The target is bacterial 7,8-dihydroneopterin aldolase.

Target sequence: MSRDIVYIRDLQVETIIGIYDWERKIKQTVSIDIEMATDIAKAAKSDNIEDALNYKAVGKRIIKLVADSEYQLIETMVETIAQIVLKEFNVNWLRLRVSKPGALRGAKDVGIVIERQNAE

Starting minibinder: NNEKISAAAAEEFRKLYAAFKKDIKAKMAAVENGEMSEEEAEKIIEKHLVPMLKVVGLDVEKYSKQMADMSLTPLYYPGEFLMVVMKEKAQ

Predicted starting complex, target first:
Amino acid sequence: MSRDIVYIRDLQVETIIGIYDWERKIKQTVSIDIEMATDIAKAAKSDNIEDALNYKAVGKRIIKLVADSEYQLIETMVETIAQIVLKEFNVNWLRLRVSKPGALRGAKDVGIVIERQNAE
Amino acid sequence: NNEKISAAAAEEFRKLYAAFKKDIKAKMAAVENGEMSEEEAEKIIEKHLVPMLKVVGLDVEKYSKQMADMSLTPLYYPGEFLMVVMKEKAQ
């Protein structure tokens, strides 16, 4: 019932993102926040790293995926990150935000927040 | 339009680009010091891009629309793009 969370905040990655000609040639920095449901109690009881979610591995996987990508839409990027994390890691629920700082005059950033979980 | 630019045009572009970078730094400082609004600084910096677009033969109206709503810091990106275009056309 309760949801323990492991999180990564403001993971900054340089990538090709957007539809404009300059966006296809010049890398922009995106900010990624991810919250992942995990069972903290088991790791806390055993004090064993093998029982904890490997957030370093998640972070490295996201960095490589995004840095090597050339998506036009943030929607595609955010969905792809979510599906990879759910599929490749022991994560059954996540909340994910990807944003572009300065994309709109007067706004700090513009981004998308999604929540995804495995069907079970 | 895949046309090359002359050595003289490339030199003119480099002068424009240097002025753009210097002014962006000054305007960011002015905004930080409360001497100018961010929106006001953004409009001034955007004006540097028009002559740069013209030198490299790109459509001013098209690219101005792409840049019109950008905040001050990301305006470096269009400037860097135009330098890349200049270098490609100068070869």

All structures and binding effects described here are computed rather than measured.

The E39Y/F81I variant, built from the starting design, is predicted to be a far weaker binder. Originally, E39 has no stable target contact, while F81 rests against target D21, W22, K25 and I26. The variant cannot be placed reliably. Losing the aromatic ring is a plausible cause, but the two substitutions are not separated.

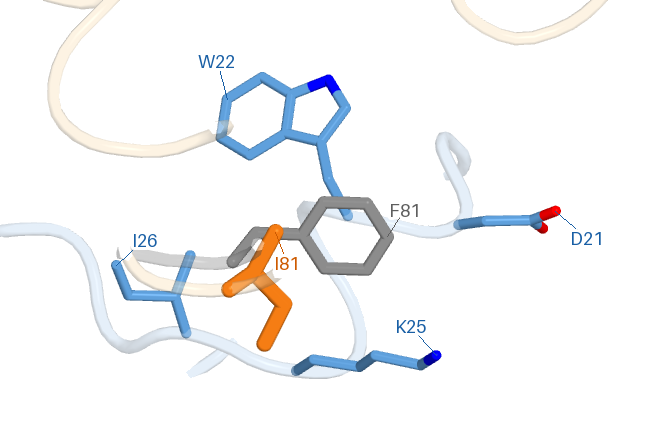
F81I beside target D21, W22, K25 and I26, with the old side chain gray, the new one orange and target residues blue. These views use one predicted model apiece and draw its polar contacts as dashes; the text goes by what most predictions agree on, which may be fewer bonds.

For E46W/M70Q, the modelled interface binds far worse. Binder E46 originally forms a salt bridge with target R105, and loop residue M70 lies against target W22. The substitutions remove a charge and make a hydrophobic contact residue polar. No reliable complex emerges, and either could be responsible.

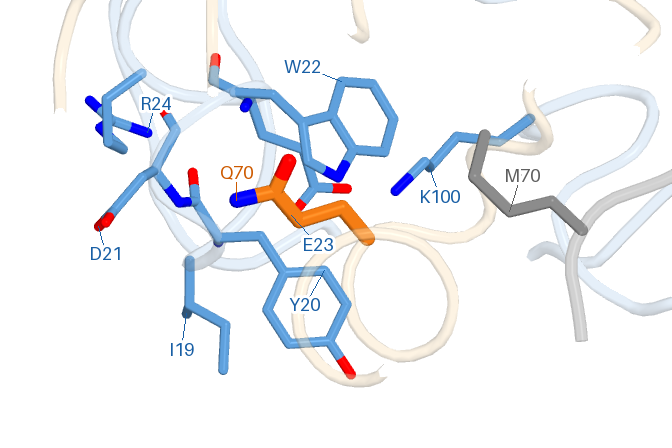
M70Q, overlaid on the earlier pose, near target Y20, D21 and W22.

In predicted binding, E11A is a large step backward. E11, in binder helix 1, has no stable target contact, so the contacts do not explain why the variant lacks a well-defined binding mode.

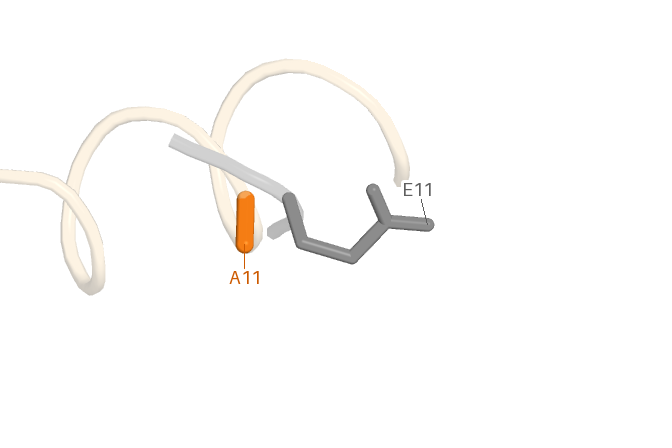
E11A, overlaid on the earlier pose, with no target residue nearby.

With A30L in place, the target is expected to be engaged far worse. This helix 1 position also lies away from the target, yet the variant's placement is uncertain. Leucine might crowd the binder's own fold.

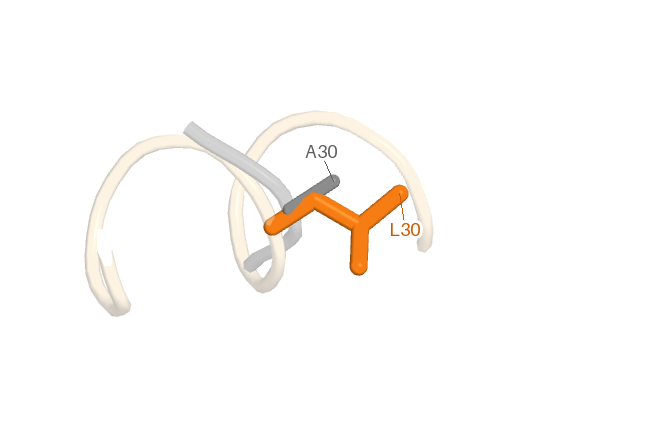
A30L, overlaid on the earlier pose, with no target residue nearby.

D69W lowers predicted binding sharply. D69, at the end of binder helix 3, forms a backbone-to-backbone hydrogen bond with target R105. The variant yields no reliable complex, perhaps because a bulky indole is hard to accommodate beside this target loop.

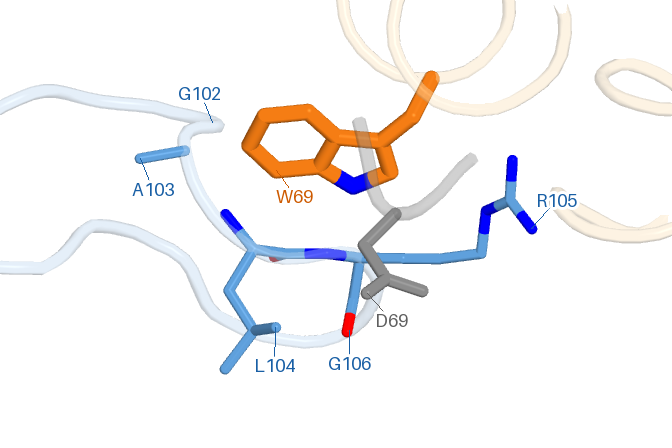
D69W, overlaid on the earlier pose, beside target residues G102 to G106.

The A8Q variant is predicted to be a stronger binder than the starting design and becomes the best design so far. Neither alanine nor glutamine at this helix 1 position contacts the target steadily, so any benefit is presumably indirect.

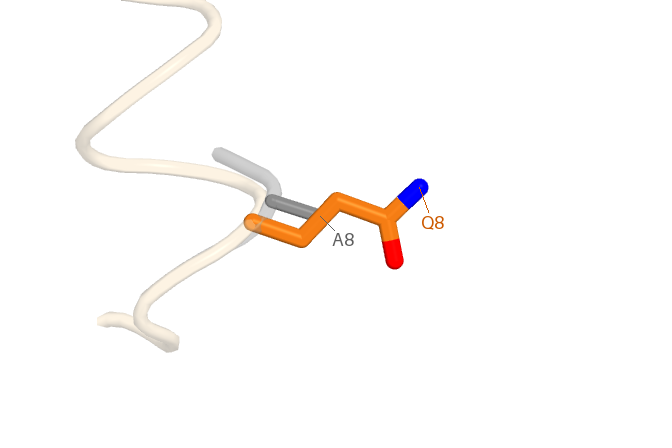
A8Q, with no target residue nearby.

For F13A, the computed interface binds worse. Position 13 has no stable target contact with either residue, but binder E42 and E46 lose their salt bridges to target R105, while binder E38 and Q66 gain packing on target R105 and W22, respectively. Removing the ring may alter how the binder's helices sit together.

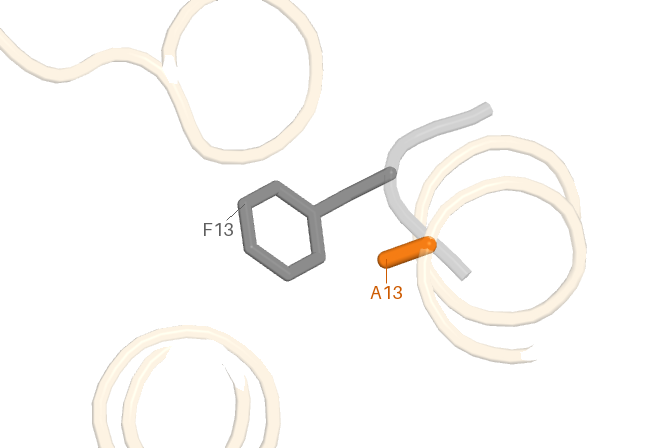
F13A, with no target residue nearby.

Q66I is predicted to be a large step backward from the best design so far. Q66, in binder helix 3, rests against target Y20, whereas the variant has no dependable placement. Beta-branched isoleucine may fit this spot less well than flexible, polar glutamine.

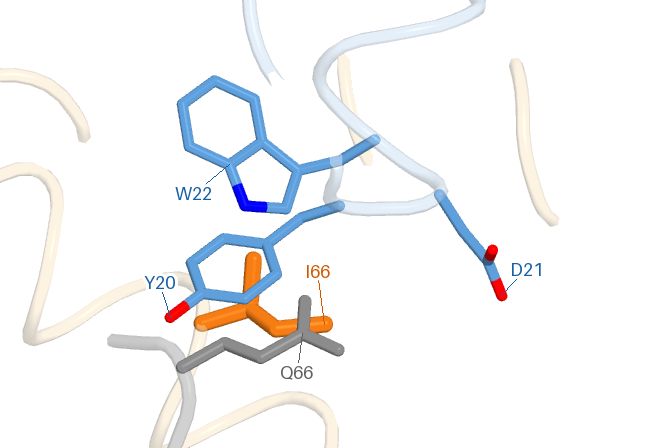
Q66I, overlaid on the earlier pose, near target Y20, D21 and W22.

With K62R/M70A in place, modelled engagement of the target is worse. Binder R62 keeps the salt bridge to target D21. A70 loses methionine's packing on target W22 and its backbone hydrogen bond to R105, and only grazes A103. The binder shifts, and its E42 and E46 salt bridges break. M70A is the likelier cause, though it is not tested alone.

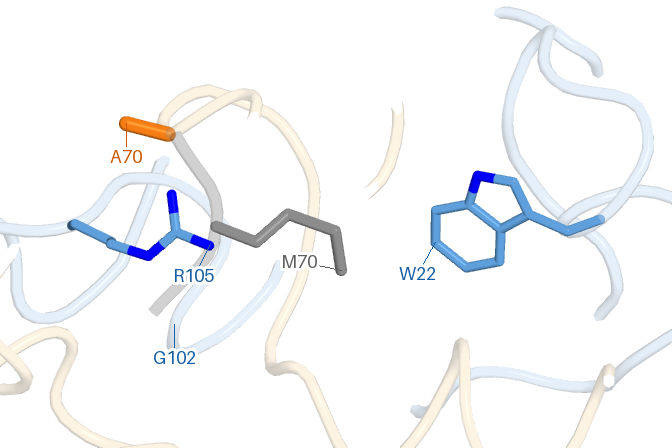
M70A with target W22, G102 and R105.

D69W, now on the A8Q background, sends predicted binding far below that of the best design so far. Here W69 retains the backbone hydrogen bond to target R105, so the contacts do not explain the loss. Tryptophan's bulk or the missing negative charge may matter.

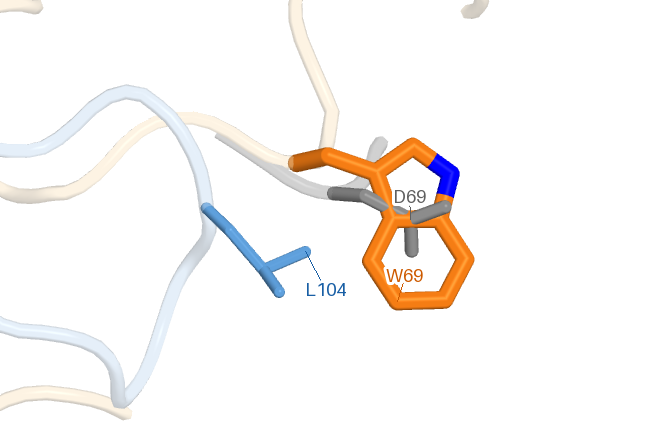
D69W beside target L104.

The P74V/F81V variant is expected to be a far weaker binder. Before substitution, these helix 4 residues contact the target, P74 at G102 and F81 at D21, W22 and K25. The variant cannot be positioned with confidence. Valine may be too short to replace F81, but P74V could also contribute.

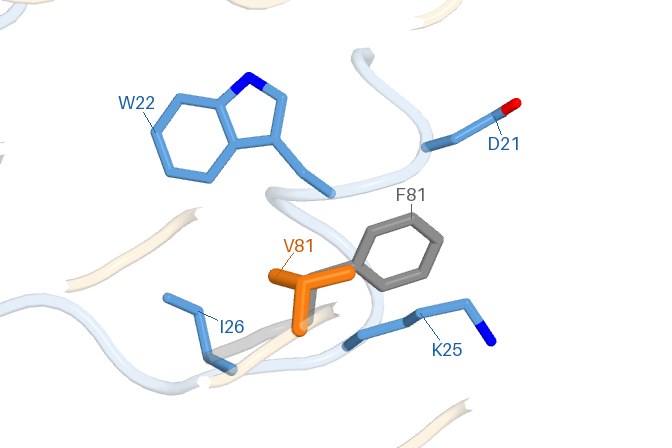
F81V with target D21, W22, K25 and I26.

For P78F, the predicted interface binds better, and the substitution is carried forward with A8Q. In helix 4, proline only brushes target W22, whereas phenylalanine packs against it, plausibly covering more of the indole. Binder S71, T73 and P74 gain packing on target R105, G102 and A103, respectively. The improvement comes despite loss of the E42 and E46 salt bridges to target R105.

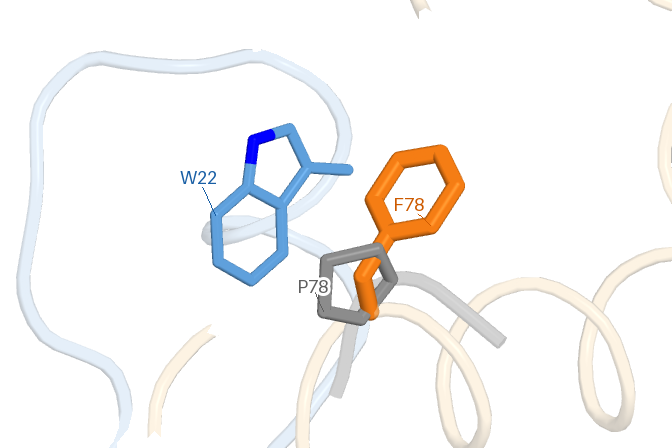
P78F beside target W22.

In computed binding, F81M is a step backward. Methionine still contacts target W22, K25 and I26. Binder Y77 loses target I26, while binder Y63 and V85 gain packing on target W22 and K25, respectively. A flat, rigid ring appears to suit this patch better than a flexible chain.

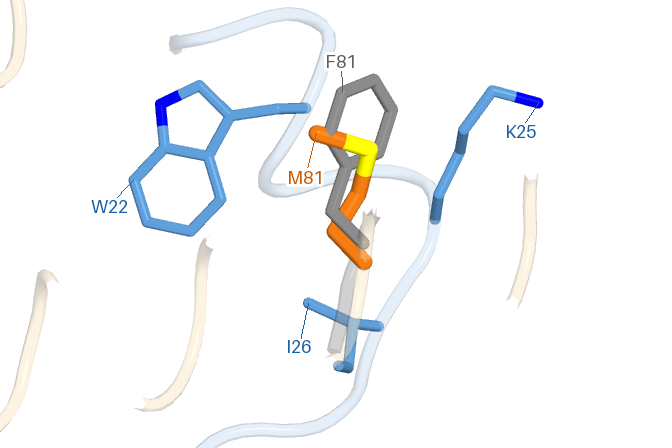
F81M with target W22, K25 and I26.

With E38W/Y63D in place, the target is predicted to be engaged far worse. Binder W38 packs against target R105, which glutamate only grazed, but D63 loses tyrosine's hydrogen bond and packing with target D21. The salt bridge from binder K62 to D21 and the contact from binder F81 to target I26 also disappear. Repulsion between the aspartates is plausible, although Y63D is not isolated.

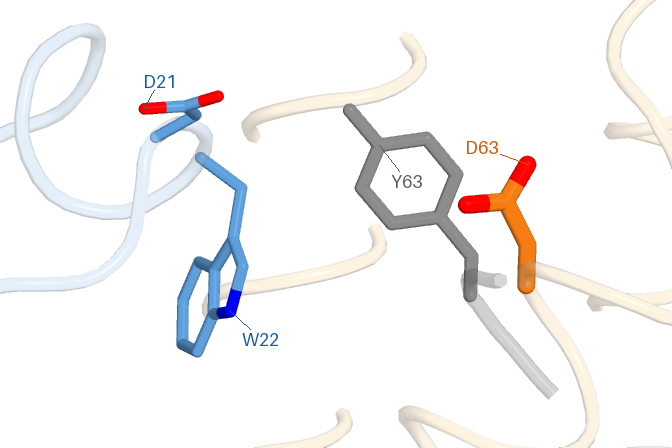
Y63D near target D21 and W22.

K25N/P74Q on the binder raises predicted binding, and both substitutions are kept. Binder position 25, in helix 1, makes no stable target contact before or after. Q74 replaces proline's packing on target A103 with a hydrogen bond to its backbone, and the backbone of binder A68 bonds to target R105. Binder Y77 and F81 lose contact with target W22 and I26, respectively. Glutamine's amide suits an exposed loop backbone, but the gain belongs to the pair.

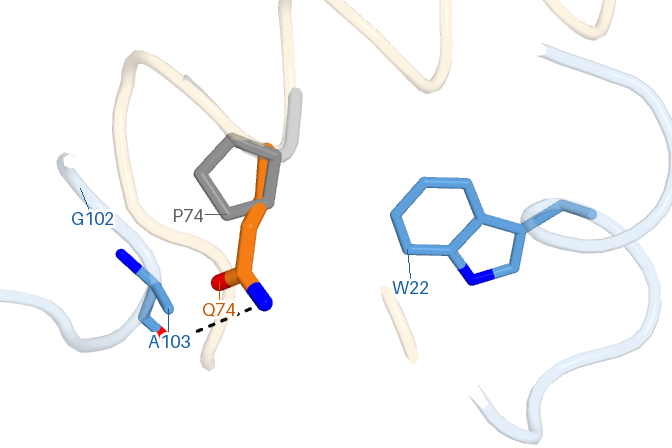
P74Q with target W22, G102 and A103.

The A9E/K21M variant is predicted to bind about as strongly as the best design so far and is not kept. Both helix 1 positions remain without stable target contacts, consistent with the small effect.

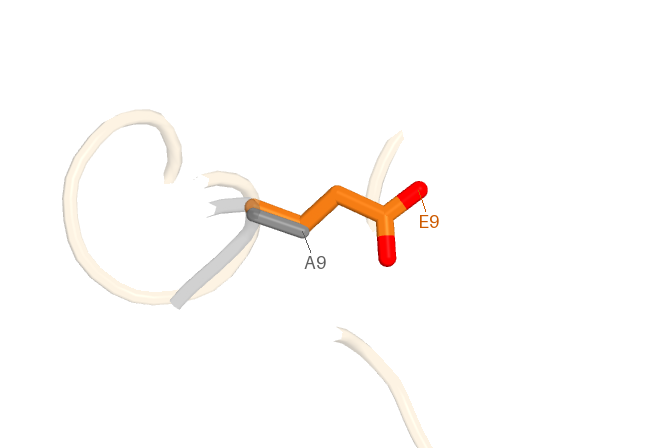
A9E, with no target residue nearby.

For E42A, the modelled interface binds essentially no differently, and the substitution is not adopted. E42, in binder helix 2, has already lost its salt bridge to target R105, and alanine adds no contact.

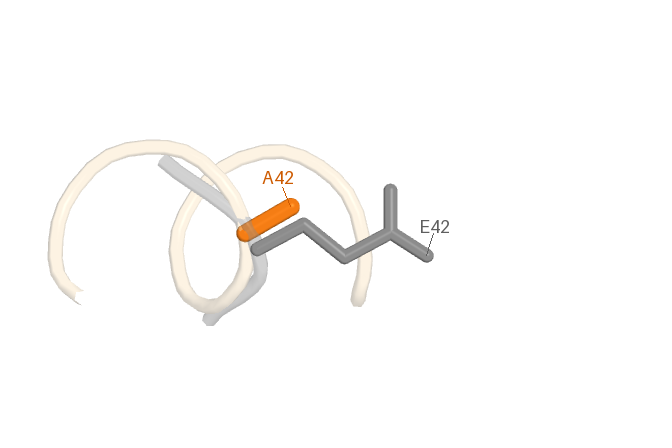
E42A, with no target residue nearby.

In predicted binding, M70D is a step backward. Aspartate keeps the backbone hydrogen bond to target R105 but loses methionine's packing on W22, and binder Y63 no longer packs on target D21. New contacts from binder E38 and E42 to R105, and from Y77 to W22, do not compensate. This suggests that position 70 needs a sizeable hydrophobic side chain.

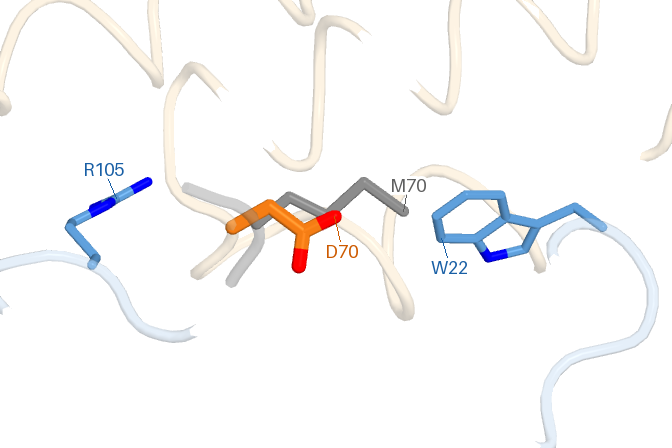
M70D with target W22 and R105.

The best design overall carries A8Q/K25N/P74Q/P78F. It is predicted to bind far better than the starting design, with a confidently modelled interface.

Final sequence: NNEKISAQAAEEFRKLYAAFKKDINAKMAAVENGEMSEEEAEKIIEKHLVPMLKVVGLDVEKYSKQMADMSLTQLYYFGEFLMVVMKEKAQ

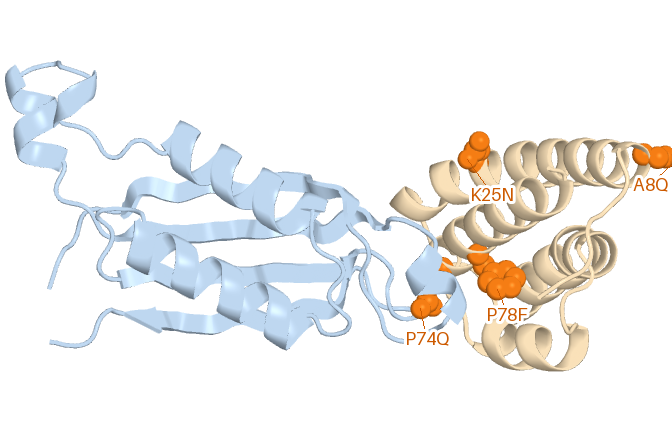
The final complex, with the target pale blue, the binder pale orange and the substituted side chains as orange spheres.

The predictions favor hydrophobic coverage of target W22 by binder M70, F78 and F81, with a long nonpolar side chain at 70 and aromatic rings at 78 and 81. Binder Y77 extends this surface over target I26 and Q28 and hydrogen-bonds to the T29 backbone. At the edges, the favored design pairs target D21 with binder K62 and Y63, a positive charge and a hydrogen-bonding ring, and target K25 with acidic binder E88.

Along the target's G102 to G106 loop, the predictions favor hydrogen bonds involving backbone atoms. Polar binder S71 and Q74 reach the backbones of G102 and A103, while the backbones of binder A68 and M70 bond to R105. Salt bridges to R105 from binder E42 and E46 appear dispensable.

The predictions disfavor tryptophan at binder position 69, isoleucine at 66, aspartate at 70 and methionine at 81. Less certainly, because they occur only in pairs, they also disfavor aspartate at 63, alanine or glutamine at 70, and isoleucine or valine at 81. Distance from the target is no guarantee of tolerance, since binder E11, F13 and A30 also appear best left unchanged.